The target is a YugN family protein from Cohnella. Its binding site combines a stretch of strand with nearby loops, and the binder is an 84-residue minibinder.

Target sequence: MLLENTGLVGVRSDLGHLDDSCDKLGFVRWQWEYRRATYDLKLHDRPSGNDYFLRMATRAIEGKLENPDAVLEIESVYIGRATFPHGMEYESKIPDAVMGIANQRMQELKKLLS

Starting binder: MKKFDLKLVGLPEPEIDYENGYYIYETNAKAVDNETGDIVMHSPVEFRVPLEDGEYDEDEIKDAIINSPDPEFEFIKDFLEEYN

The site takes in the target's W30, Q31, W32, E33 and R36 in strands, and Y34, R35, E66, F84, P85 and H86 in loops. The binder meets it mainly through its fourth strand and second helix. Each step makes changes to the working design, the best binder so far. All structures and binding effects here are computed predictions, not measurements.

Would V to P at position 40, H to R at 42 and F to L at 47 give a better binder? No, a worse one is predicted. On the binder's fourth strand, V40 rests against target Y34, H42 hydrogen-bonds to the backbone of target W30 and W32, and F47 grazes target F84. The variant has no reliable pose, perhaps partly because proline fits poorly in strands.

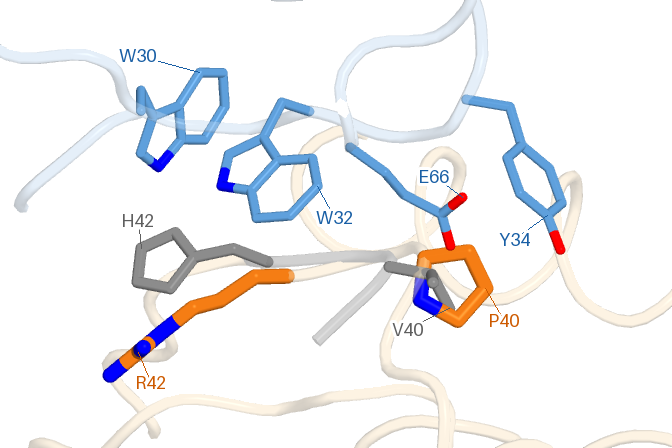
Binder changes H to R at 42 and V to P at 40, with old side chains gray, new ones orange, and target W30, W32, Y34 and E66 blue. In every panel, a dashed line is a polar contact in that particular model; the text counts only contacts that most of the models share.

Would you expect H to D at position 42, S to T at 43 and P to A at 71 to destabilise the complex? Yes, it is likely destabilised a great deal. The binder's S43 hydrogen-bonds to target Q31, while its loop residue P71 has no lasting contact. The variant cannot be placed confidently, and losing binder H42 again is one plausible cause.

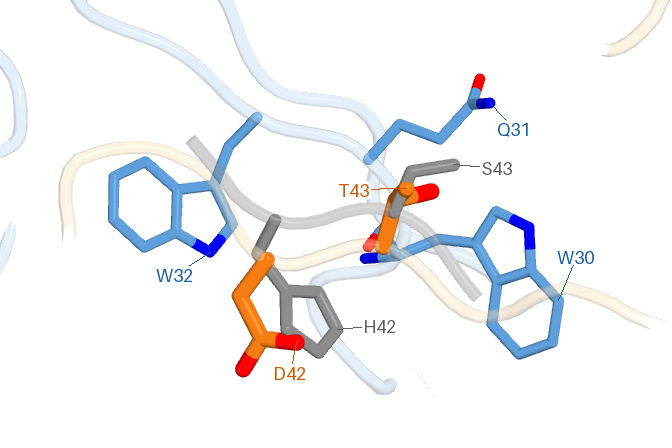
H to D at 42 and S to T at 43, overlaid on the earlier pose beside target W30, Q31 and W32.

How do V to R at position 40, P to K at 44 and F to P at 75 alter the interaction? It is predicted to be greatly diminished. Binder P44 sits against target W30, and binder F75 reaches from the second helix to target Q31, W32, E33 and R36. Proline at 75 removes that ring and tends to break helices, which may explain why no clear pose emerges.

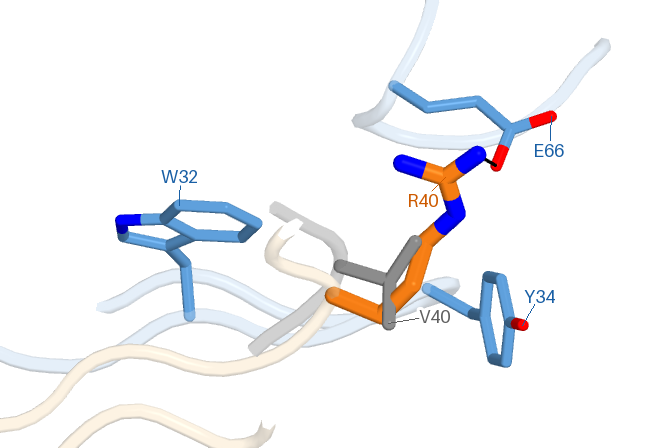
V to R at 40, with target W32, Y34 and E66.

Is it harmful or helpful to change E to A at position 26, S to T at 43 and E to L at 46? Helpful, the prediction says, and this becomes the working design. Binder T43 keeps the hydrogen bond to target Q31, while L46 still touches target P85 but loses H86. Position 26, on the third strand, has no steady contact either way. Binder H42 and P44 gain packing against target W30 and Q31 respectively. Threonine's preference for strands may help, as may shedding two negative charges.

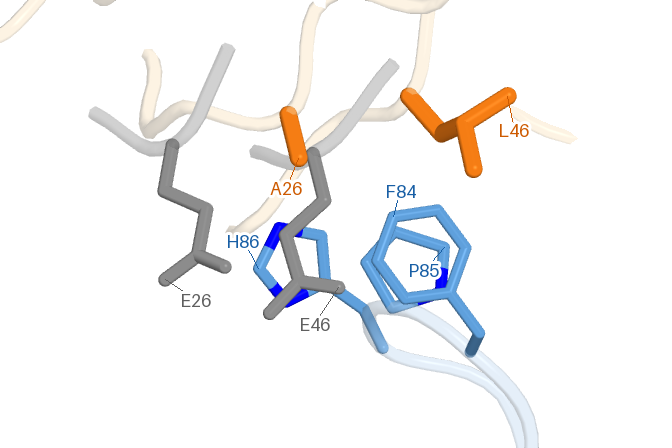
E to L at 46 and E to A at 26, with target F84, P85 and H86.

Are V to F at position 40 and M to F at 41 expected to enhance or reduce affinity? They are expected to reduce it sharply. Binder V40 and M41 lie against target Y34 and E33 respectively. Two adjacent rings may be too bulky here, though there is no trustworthy pose to check.

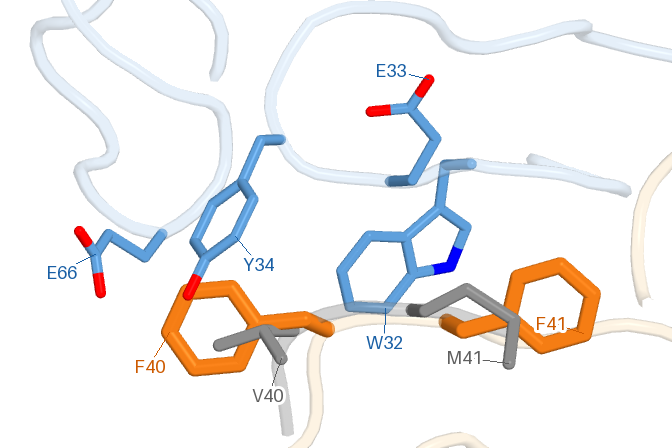
V to F at 40 and M to F at 41, with target W32, E33, Y34 and E66.

Does the binder bind better with L to H at position 46 and K to R at 77? Yes, it is predicted to, and both changes carry forward. Binder H46 packs against target P85 and H86, where leucine reaches only P85. Position 77, on the second helix, has no stable contact before or after, so the polar ring at 46 seems the likelier contributor. The gain comes despite binder D38 now sitting near the similarly charged target E66.

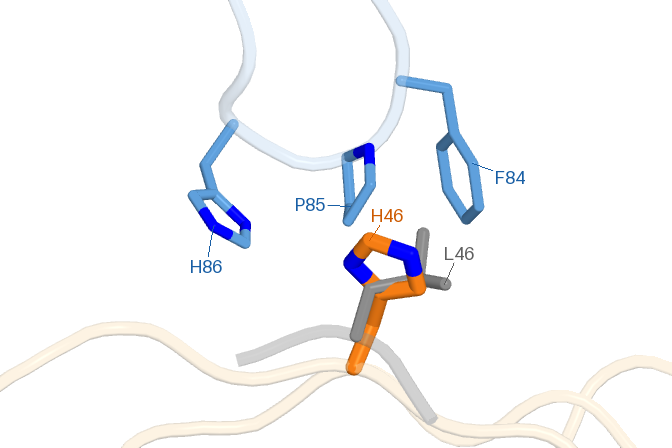
L to H at 46, with target F84, P85 and H86.

Would A to V at position 26 and V to F at 40 make a better binder? No, the prediction is a far worse one. In the working design, A26 now nestles against target P85, and V40 against target Y34. Both changes add bulk at existing contacts and no convincing pose results, which suggests limited room at one or both.

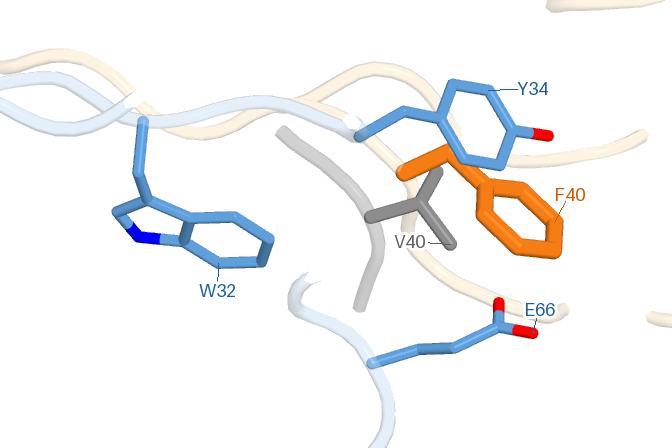
V to F at 40, with target W32, Y34 and E66.

Should M to R at position 41, T to D at 43 and F to Y at 79 destabilise the complex? Yes, severe destabilisation is predicted. Binder M41 touches target E33, T43 bonds to target Q31, and F79, on the second helix, covers target E33 and Y34. The new contacts are uncertain, but burying two charges and a hydroxyl could be costly.

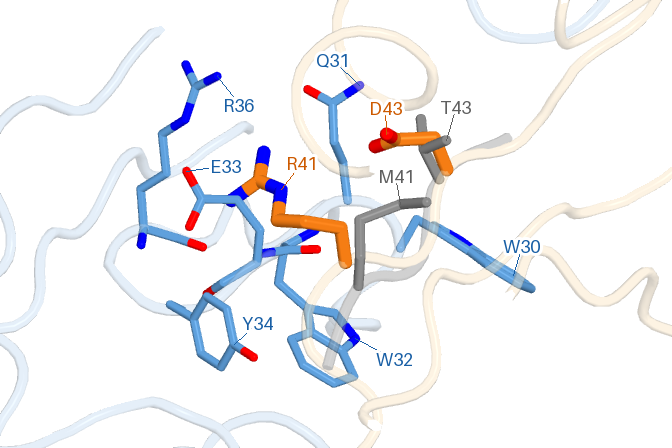
M to R at 41 and T to D at 43, overlaid on the earlier pose beside target W30 through Y34 and R36.

What do N to E at position 28, E to F at 72 and F to L at 79 do to the interaction? The modelled interaction is much weaker, with no dependable pose. The binder's N28, on the third strand, leans on target W30, while its loop residue E72 has no steady partner. Charge beside that tryptophan, or losing the ring at 79, could be responsible.

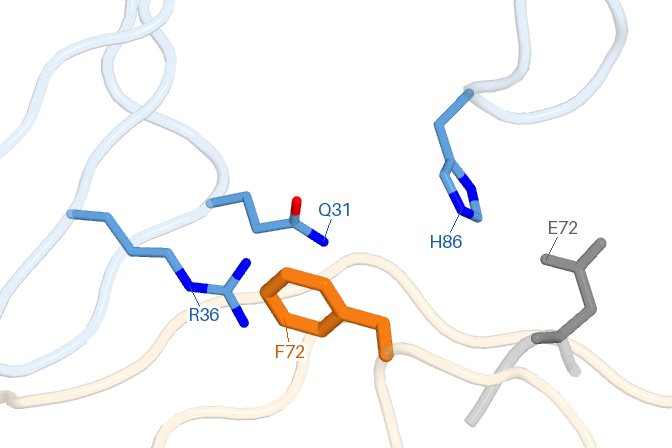
E to F at 72, overlaid on the earlier pose beside target Q31, R36 and H86.

Are E to A at position 15, T to A at 43 and Y to F at 83 harmful or helpful? Very harmful, by the prediction. Binder A43 cannot make threonine's hydrogen bond to target Q31, H42 stops packing against target W30, and position 15 loses its faint touch on target F84. On the second helix, F83 keeps the contact with target Y34 and adds R35, which also forms a salt bridge with binder E82. Those gains apparently cannot offset the losses.

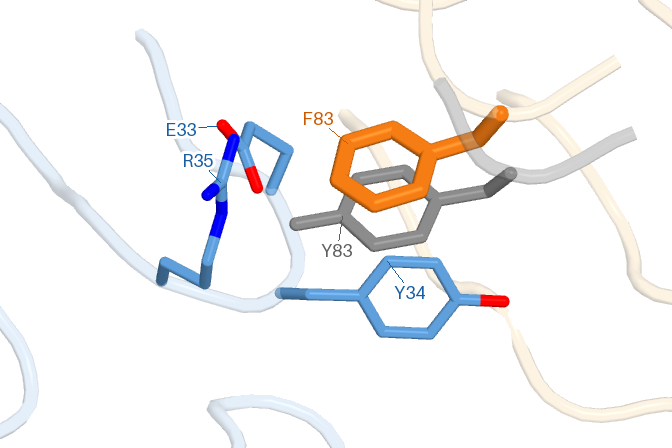
Y to F at 83, with target E33, Y34 and R35.

Should V to L at position 45, F to A at 75 and Y to Q at 83 raise or lower affinity? A large drop is expected. Binder V45 only brushes target H86, but F75 and Y83 lay aromatic rings on the target's central strand and Y34. Stripping both from the helix plausibly explains why the variant finds no settled pose.

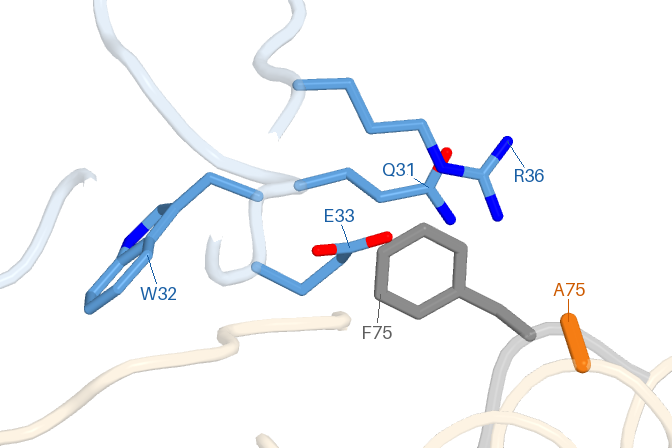
F to A at 75, overlaid on the earlier pose beside target Q31, W32, E33 and R36.

Is binding better with E to N at position 15, A to S at 26 and F to Y at 79? No, it is computed to be far worse, and the pose is unresolved. Binder E15 only skims target F84. The other changes add hydroxyls where A26 meets target P85 and F79 meets target E33 and Y34, spots that may prefer nonpolar groups.

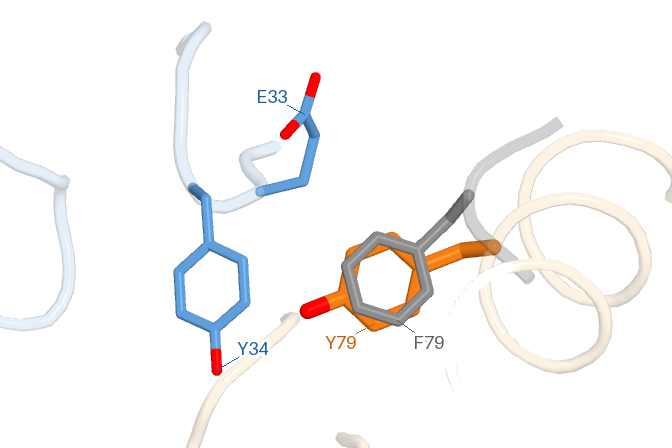
F to Y at 79, with target E33 and Y34.

Would F to N at position 4, E to Q at 15 and V to K at 40 yield a better binder? No, a much worse one is predicted. On the binder's first strand, N4 loses phenylalanine's contact with target Y34, while Q15 still grazes target F84. Binder K40 stays against target Y34 and forms a salt bridge with target E66, which is no longer close to binder D38. The charges look better matched, so the lost ring or valine may matter more.

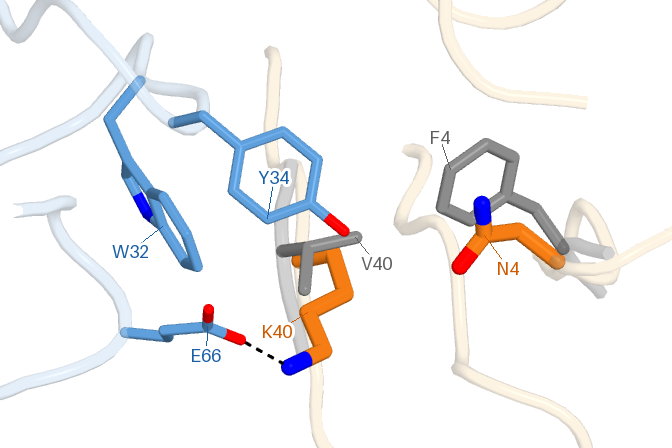
V to K at 40 and F to N at 4, with target W32, Y34 and E66.

Would you expect T to M at position 43 and P to Q at 44 to destabilise the complex? Yes, it is likely much less stable. Binder M43 lies against target W30 and Q31 without threonine's hydrogen bond. Binder Q44 gains a backbone bond to target W30 but gives up proline's contacts with Q31 and H86. Elsewhere, binder H42 loses its hold on target W30, and A26 leaves target P85. A new backbone bond from binder V40 to target Y34, and packing of binder R48 on target F84, seem not to compensate.

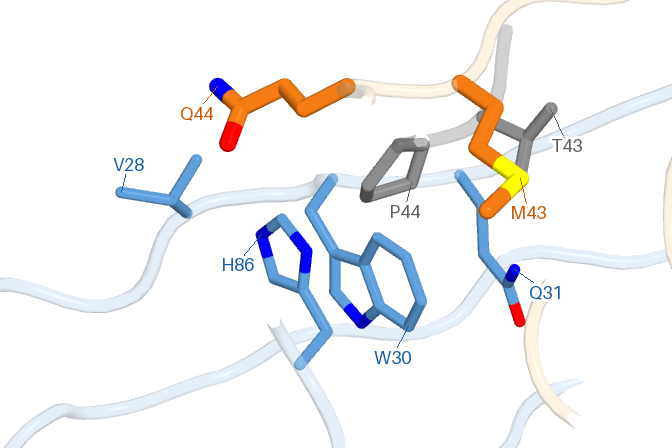
P to Q at 44 and T to M at 43, with target V28, W30, Q31 and H86.

How do F to L at position 4 and E to K at 72 affect the interaction? They leave the predicted interaction about the same, so neither is kept. Binder L4 only just reaches target Y34, and position 72 still lacks a steady contact. Binder T27 gains a backbone hydrogen bond to target H86, and T43 adds packing against target Q31, possibly balancing the lost ring.

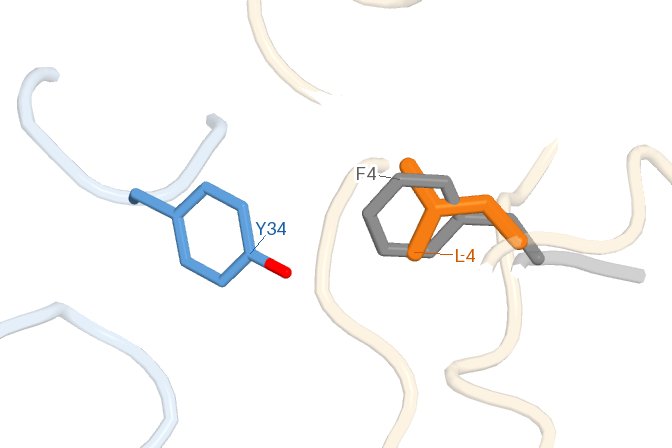
F to L at 4, with target Y34.

Do F to Y at position 4, E to N at 15 and A to L at 31 harm or help? They are predicted to help, and all join the working design. Binder Y4 keeps a ring against target Y34 and adds a hydrogen bond to it. On the second strand, N15 packs against target F84, which glutamate only brushes. Binder position 31 has no steady contact either way, and A26 loses target P85. Tyrosine is an appealing explanation, but its effect is not isolated.

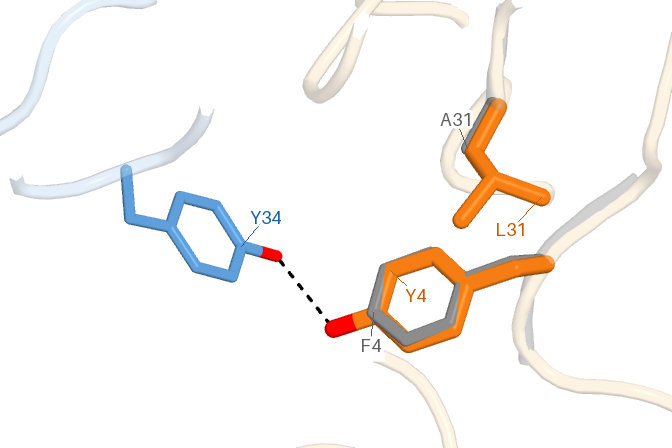
F to Y at 4 and A to L at 31, with target Y34.

Are P to S at position 44, F to Y at 79 and Y to F at 83 expected to enhance or reduce affinity? They are expected to reduce it greatly. Binder P44 fits against target W30, Q31 and H86, while F79 and Y83 both meet target Y34. Serine may lack the shape and rigidity of proline, but without a credible pose the cause stays open.

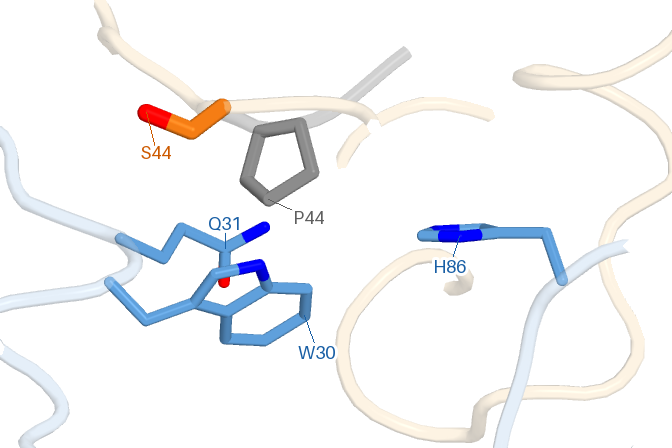
P to S at 44, with target W30, Q31 and H86.

The best design overall differs from the start by carrying Y4, N15, A26, L31, T43, H46 and R77. It is predicted to be a far better binder, and its interface is modelled with confidence.

Final binder: MKKYDLKLVGLPEPNIDYENGYYIYATNAKLVDNETGDIVMHTPVHFRVPLEDGEYDEDEIKDAIINSPDPEFEFIRDFLEEYN

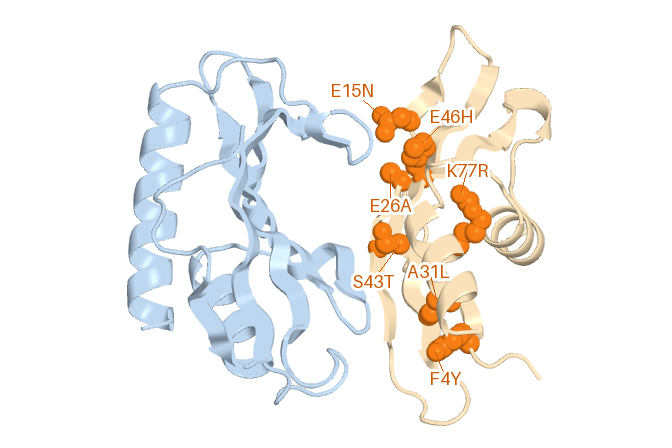
The final complex, with the target pale blue, the binder pale orange and side chains that differ from the start as orange spheres.

So what does this target want? The predictions favor a binder strand running along target W30 to Y34, with compact V40, flexible M41, H42 bonding to the target backbone at the two tryptophans, a small hydroxyl side chain at 43 for target Q31, and proline at 44. They also favor aromatic cover: binder F75 over the target's strand, and F79, Y83 and a hydrogen-bonding Y4 around target Y34. Along the target's F84 to H86 loop, binder N15 and I24 meet F84, while binder H46 rests on P85 and joins binder E72 in hydrogen-bonding to H86.

The predictions argue against bulky rings or positive charges at binder positions 40 and 41, replacing H42 or P44, losing the hydroxyl at 43, and altering the helix's contacting aromatics, even by swapping F and Y. Because the changes come in groups, these are patterns rather than verdicts on single residues. They favor preserving the central packing and hydrogen bonds over trading them for a salt bridge at the edge.